# Fitting a minibinder to a tail assembly chaperone

How do you cover a greasy patch of protein while satisfying the charges around it? That is the problem at this site on a tail assembly chaperone from an unclassified member of the Caudoviricetes. Its helices present methionines, alanines and aromatic rings, bordered by lysines, glutamines and acidic side chains that need either water or a polar partner.

Here is the target: MSATETTEVQAQAPEILSREDALAKIFSAKPEHQDTVLFGVAVQLRNPTLEEVLDAQAQEDKKRAAVDMLIRYVFLPNGEKLFGEEHVESLLGLPFGKDLQDIQKAIMKLSGIEVKGDDKSQAEADPA

And here is our starting minibinder, 89 residues long: MRRLRRLRRRKGMDFYDLLEEAFEELVARNPDVDDVDMFFLSLYFLFHPREFYDLYDDFYDEHGGLYADDEEVFVNFLRYMVDKLRRER

The predicted pose of the binder on its target:
């Protein structure tokens, strides 16, 4: 079995960068985002950082998980997080209904576990 | 090989669409199941996707032979998950 990953992004002919340029490009990477609406307010959904993903996997409190979904994924269009730790009680007080269900659906689609465009990479799970 | 990934690929659906389709069937059969159940089920998957897949594999291995096809297995798995998440609330 080979755990070998082809590590380079194979968009087109990828440019070979100096170490400094490669680091700068990788560390400036920006998340995919999606514009939507929450309770009539224009917001932007963005995928969380690696640290946030790891922290979420350690969280076992379900009320906190619902709040964390909103804190971690919801931003102002300018890229600032809309919600923070000071808003936990207010977030728990939000009315349950279509607005929360719709934002969860949008978050689930943004977070997408499987990239549809790389179906040709299905052989990676079982390399010969 | 993860059984849920196989089902998703066969149907050509992302997970949330697959979940929504199966949940509609679950609600049709079980009037006590509601949108709150769907919300917490989706939330569980969002933060524990590996565990969700593993639980389905376990459910499939233990109970899958009781059902006519993989779609039926998944609907009944969602009932199992709803009951599980209710006990943990």
């Amino acid at each position: 079995m080979s755990a070998t990953e082809t590590t380079e992004v194979q968009a087109q002919a990828p440019e070979i960068l100096s170490r400094e340029d490669a680091l700068a490009k990788i560390f400036s990477a920006k998340p995919e985002h999606q514009d939507t609406v929450l309770f009539g307010v224009a917001v932007q959904l963005r995928n969380p950082t690696l640290e946030e993903v790891l922290d979420a996997q350690a969280q076992e409190d379900k009320k906190r998980a619902a709040v964390d979904m909103l804190i971690r994924y919801v931003f102002l269009p300018n890229g600032e997080k809309l919600f923070g730790e000071e808003h936990v009680e207010s977030l728990l007080g939000l009315p349950f209904g279509k607005d929360l269900q719709d934002i969860q659906k949008a978050i689930m689609k943004l977070s997408g576990i499987e990239v549809k465009g790389d179906d040709k990479s299905q052989a990676e799970a079982d390399p010969a | 090989m993860r059984r849920l990934r196989r089902l998703r690929r066969r149907k050509g659906m992302d997970f949330y669409d697959l979940l929504e389709e199966a949940f509609e069937e679950l609600v049709a059969r079980n009037p006590d199941v509601d949108d709150v159940d769907m919300f917490f089920l989706s939330l569980y998957f969002l933060f524990h996707p590996r565990e969700f897949y593993d639980l389905y594999d376990d459910f499939y291995d233990e109970h899958g032979g009781l059902y006519a096809d993989d779609e039926e297995v998944f609907v009944n798995f969602l009932r199992y998950m709803v009951d599980k998440l209710r006990r943990e609330r």

Every structure and outcome we look at is a model's prediction, and experiments might tell a different story. At each step, a script makes one or more changes to the best design so far, which we call the reference.

## Step 1: R8Y

With R8Y, predicted affinity stays flat. Arg8, in the binder's first helix, forms a salt bridge with target Glu114. Tyrosine instead hydrogen-bonds to that residue's backbone and rests against target Val115, apparently an even trade. We keep arginine.

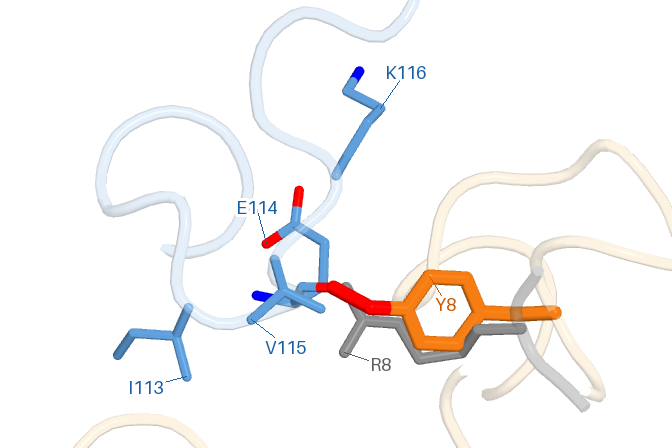
R8Y, with the old side chain gray, the new one orange, and target residues, including Glu114 and Val115, blue. These views use one predicted model apiece and draw its polar contacts as dashes; the text goes by what most predictions agree on, which may be fewer bonds.

## Step 2: F47A

For F47A, the prediction is binding essentially unchanged from the reference. Phe47, in the binder's third helix, lies against target Ala56, Ala65 and Met69, whereas alanine only grazes target Ala56 and Gln57. So the phenyl ring seems to add little despite its contacts. The reference stands.

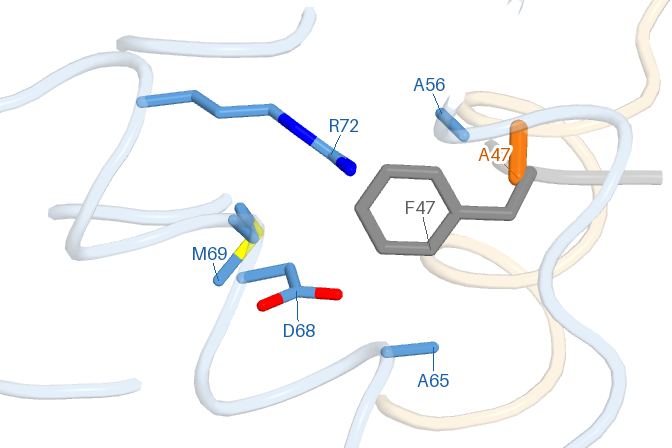
F47A beside target Ala56, Ala65 and Met69.

## Step 3: F15L, Y16M, F39K and F40Q

The expected effect of F15L, Y16M, F39K and F40Q on affinity is severely detrimental. In the reference, binder Phe39 sits among target Met69, Phe96, Leu100 and Gln104, and binder Tyr16 covers target Lys105 and Met108. The other two positions make only glancing contact.

The variant cannot be placed reliably, and we drop it. Burying a charged lysine at position 39 is a plausible cause, but the changes come together.

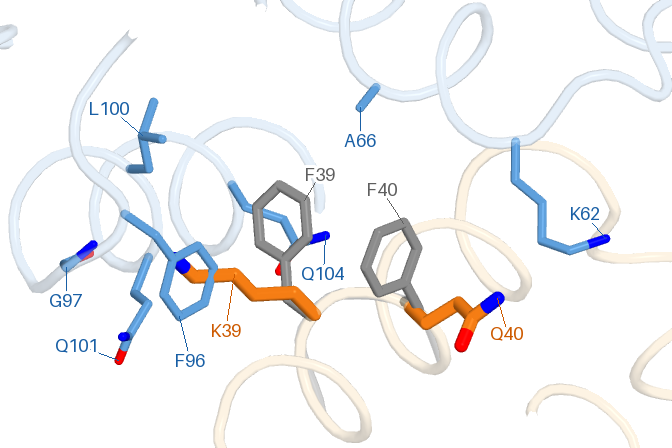
F39K and F40Q, overlaid on the reference pose, near target Lys62, Phe96 and Leu100.

## Step 4: F47W

Should F47W be adopted, the target is predicted to be held more tightly. Tryptophan keeps phenylalanine's contacts with target Ala56, Ala65 and Met69, and extends to Asp68 and Tyr73. It also hydrogen-bonds to the backbone of target Ala65 and gains a backbone hydrogen bond with target Gln57.

Remember that removing the phenyl ring costs almost nothing. The benefit probably comes from what indole adds: greater reach and an NH donor. This becomes our reference.

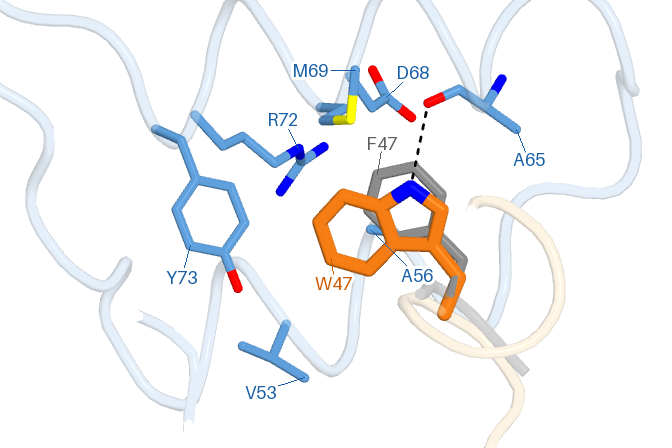
F47W among target Ala56, Ala65, Asp68, Met69 and Tyr73.

## Step 5: D14G

The D14G variant is computed to bind much like the reference. Asp14, in a binder loop, pairs with target Lys109, while glycine merely brushes target Glu114. The salt bridge looks dispensable, perhaps because water competes for such charges. We keep aspartate.

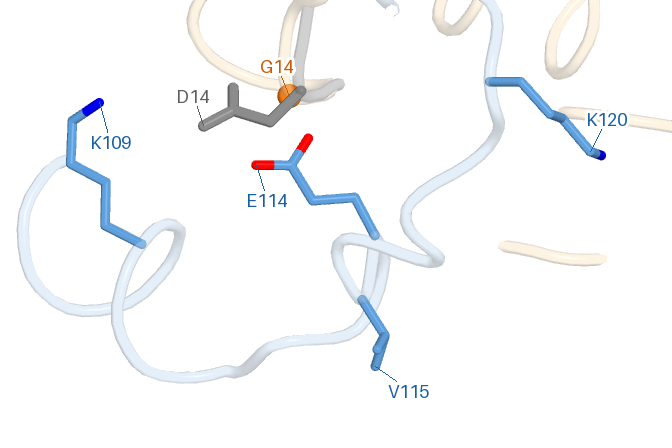
D14G near target Lys109 and Glu114.

## Step 6: F39T

With F39T, predicted affinity goes sharply down. In the binder's third helix, threonine retains the contact with target Phe96 and the backbone hydrogen bond with Gln104, but loses the packing against target Met69, Leu100 and Gln104. A short, polar side chain probably leaves this hydrophobic hollow underfilled. Phenylalanine stays.

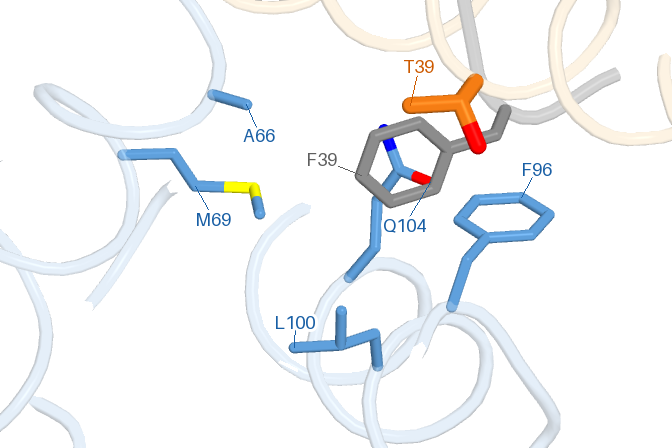
F39T facing target Met69, Phe96, Leu100 and Gln104.

## Step 7: M1Y, R5M, L43F and L46F

For M1Y, R5M, L43F and L46F, the prediction is binding greatly weakened relative to the reference. Beforehand, binder Leu43 meets target Ala65, Ala66 and Met69, and binder Leu46 meets target Met69, Tyr73, Ile107 and Met108. Binder Arg5 pairs with target Asp118, while binder Met1 has no lasting partner.

No trustworthy pose emerges afterward, so we discard the set. The rings may crowd spaces that fit leucine, though no single change is isolated.

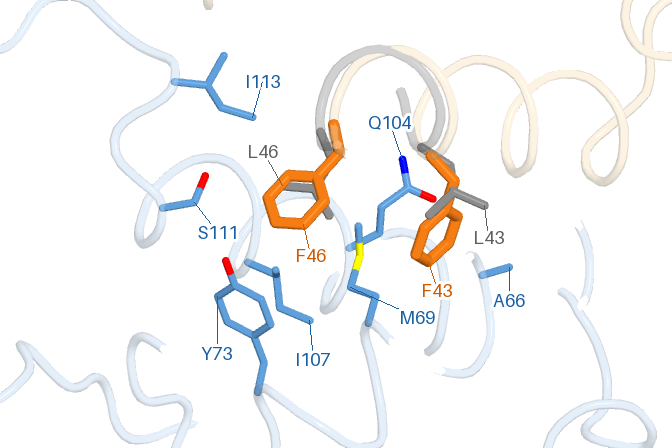
L43F and L46F with target Ala66, Met69, Tyr73 and Ile107.

## Step 8: R3S

From R3S, no appreciable effect on affinity is expected. Neither arginine nor serine steadily touches the target from this spot in the binder's first helix. A salt bridge between binder Arg8 and target Asp119 disappears at no evident cost. The reference stands.

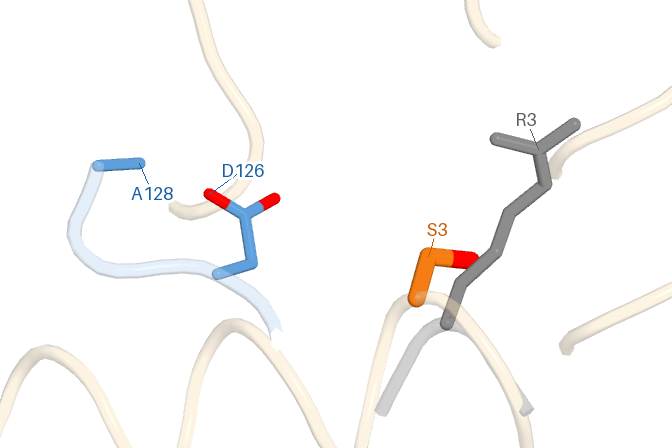
R3S with target Asp126 and Ala128.

## Step 9: R6K, D14E, V36Y and L43Y

Should R6K, D14E, V36Y and L43Y be adopted, the modelled grip on the target becomes far weaker. The first two preserve charge, near target Asp126 and Lys109 respectively. The tyrosines replace compact side chains: binder Val36 against target Phe96, and binder Leu43 against target Ala65, Ala66 and Met69.

With no dependable structure for the variant, excess bulk on the third helix is only a suspicion. Nothing is carried forward.

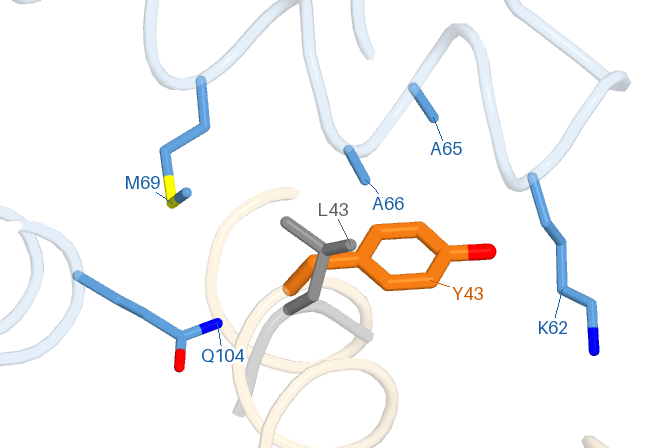
L43Y beside target Ala65, Ala66 and Met69.

## Step 10: F45Y

The F45Y variant is about the same as the reference in predicted binding. Either ring, on the binder's third helix, leans on target Met108 and Ile113, although tyrosine loses the packing against target Glu114. The added hydroxyl finds no target partner, and we keep phenylalanine.

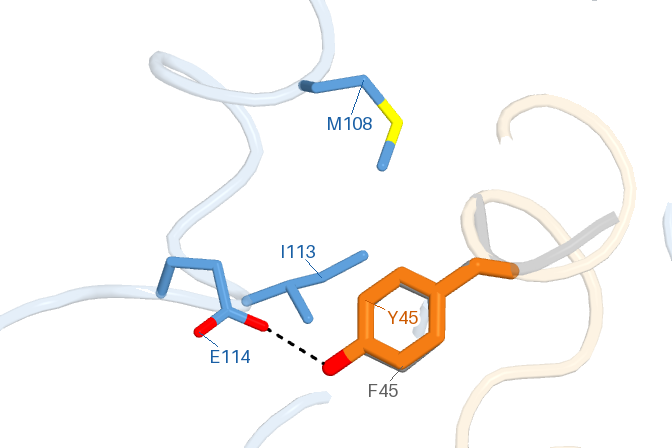
F45Y next to target Met108, Ile113 and Glu114.

## Step 11: F39W

With F39W, computed affinity goes down. Tryptophan still meets target Met69, Phe96 and Gln104, picks up Ala66 and Gln101, and adds a hydrogen bond to Gln104. But it loses target Leu100, and binder Arg5 and Arg8 lose salt bridges. The larger ring may sit less comfortably in the hollow despite its new contacts. Phenylalanine remains.

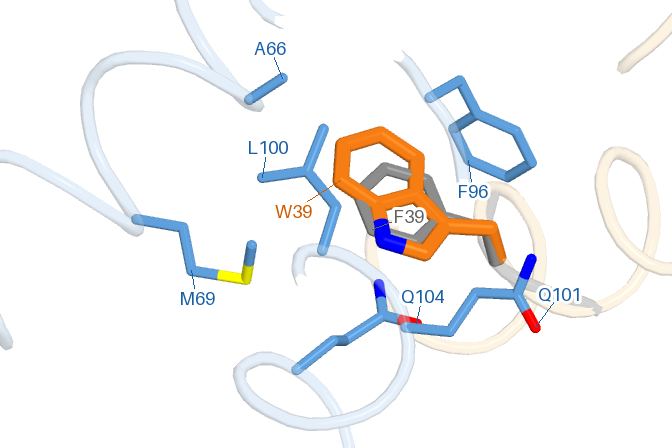
F39W among target Met69, Phe96, Leu100 and Gln104.

## Step 12: R8M, R9Y, D35N and E88I

For R8M, R9Y, D35N and E88I, the prediction is improved binding relative to the reference. Binder position 8 trades a salt bridge with target Asp119 for packing against target Glu114. On the binder's third helix, Asn35 keeps aspartate's contact with target Gln101 and adds a hydrogen bond, a natural pairing of amides. Binder Tyr9 has no stable contact, and Ile88 only skims target Lys62.

Elsewhere, binder Phe15 settles against target Met108, and binder Phe40 and Leu85 engage target Lys62. We cannot divide the credit, and all four changes enter the reference.

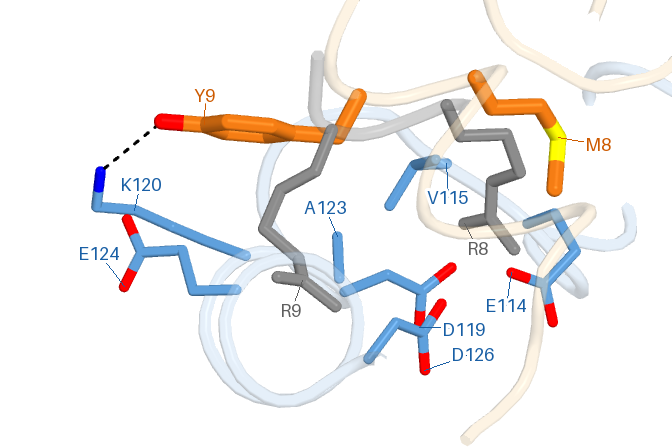
R8M and R9Y with target Glu114, Asp119 and Glu124.

## Step 13: R2W, R6Y, M38E and W47F

The predicted effect of R2W, R6Y, M38E and W47F on affinity is strongly detrimental. Binder Arg2, Arg6 and Met38 have little or no target contact beforehand, whereas Trp47 spans target Ala56, Ala65, Asp68, Met69 and Tyr73. The variant's placement is uncertain.

Losing the indole probably hurts, yet the starting design docks with phenylalanine there, so the other changes likely contribute. We keep none.

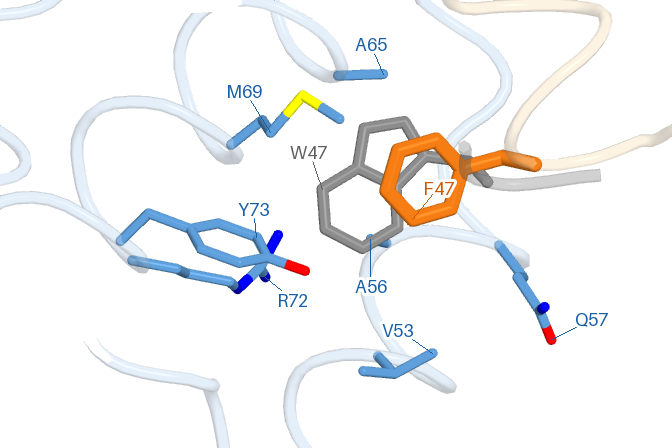
W47F amid target Ala56, Ala65, Met69 and Tyr73.

## Step 14: R2N and Y16R

Should R2N and Y16R be adopted, the target is expected to be held more weakly. Binder position 2 has no regular partner either way. In the binder's second helix, Tyr16 covers target Lys105 and Met108. Arginine gains hydrogen bonds with target Gln104 and Glu114 but leaves Met108, as does binder Leu46. Those polar gains may not repay the lost nonpolar packing. The reference stands.

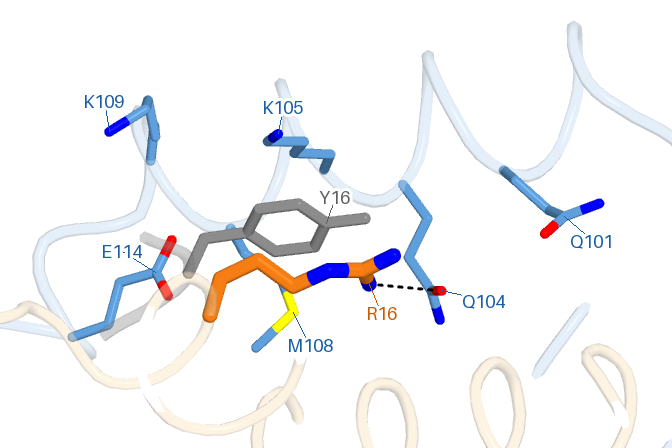
Y16R near target Gln104, Lys105, Met108 and Glu114.

## Step 15: F39L

The F39L variant is predicted to be a much weaker binder than the reference. Phenylalanine nestles among target Met69, Phe96, Leu100 and Gln104, but with leucine no convincing complex forms. Taken with threonine and tryptophan, this suggests that the hollow needs a flat ring of a particular size, beyond simple greasiness. We keep phenylalanine.

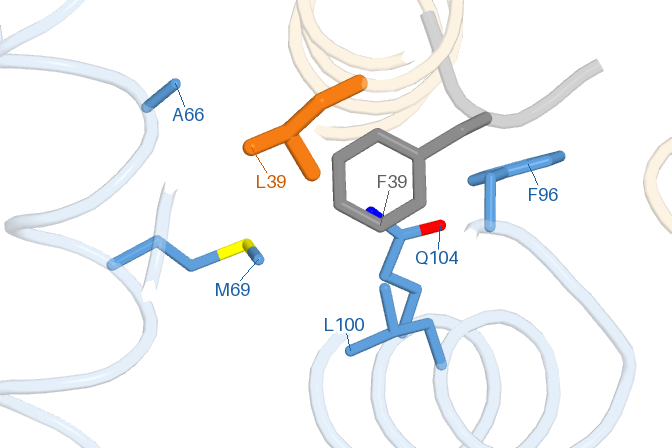
F39L with target Met69, Phe96, Leu100 and Gln104.

## Step 16: R3Y, F40W, Y53H and R89K

With R3Y, F40W, Y53H and R89K, modelled affinity stays level. Binder Trp40 adds target Ala66 to the existing contact with Lys62, and binder Lys89 makes a backbone-to-backbone hydrogen bond with that same lysine. Binder His53 preserves tyrosine's interactions with target Glu114, and position 3 remains unengaged. The new contacts bring no evident gain, so the reference holds.

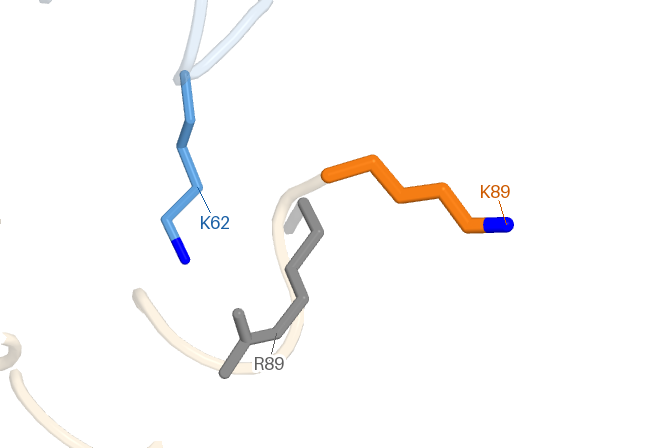
R89K beside target Lys62.

## Step 17: L43V and P49R

For L43V and P49R, the prediction is improved binding over the reference. Binder Val43 keeps leucine's contacts with target Ala65, Ala66 and Met69. In the binder's fourth helix, position 49 exchanges packing against target Ile113 for a hydrogen bond to target Ser111. Binder Asn35 also reaches target Phe96. A snugger fit, the new hydrogen bond, or both could be responsible. We adopt the pair.

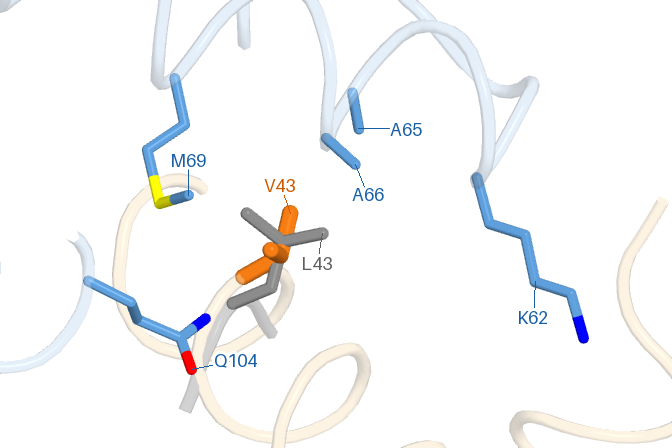
L43V against target Ala65, Ala66 and Met69.

## R8M, R9Y, D35N, L43V, F47W, P49R and E88I together

These changes give our best design, which is predicted to bind far better than the start and has a confidently modelled interface.

Here is its sequence: MRRLRRLMYRKGMDFYDLLEEAFEELVARNPDVDNVDMFFLSVYFLWHRREFYDLYDDFYDEHGGLYADDEEVFVNFLRYMVDKLRRIR

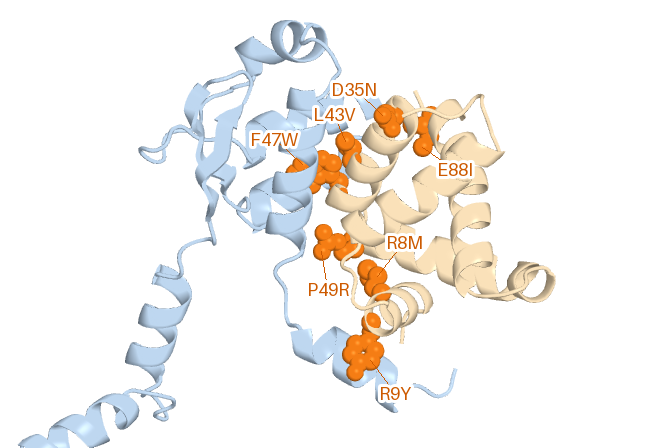
The final complex, with the target pale blue, the binder pale orange, and side chains that differ from the start as orange spheres.

So what does this target want? The predictions favor a binder whose third helix covers the surface around target Met69 with two distinct rings. Binder position 39 calls for phenylalanine against target Phe96 and Leu100. Position 47 does best with tryptophan, which reaches target Tyr73 and hydrogen-bonds to the backbone of target Ala65.

Between those rings, the predictions lean toward aliphatic side chains, binder Val43 and Leu46. They also favor binder Tyr16 over target Met108, and designs with polar partners for target Gln101 and Ser111, here binder Asn35 and Arg49. All of that evidence comes from grouped changes. The salt bridges at binder positions 8 and 14 appear negotiable.

Above all, the predictions argue against replacing binder Phe39 and, more tentatively, against aromatic bulk at binder positions 36, 43 and 46 or arginine at position 16.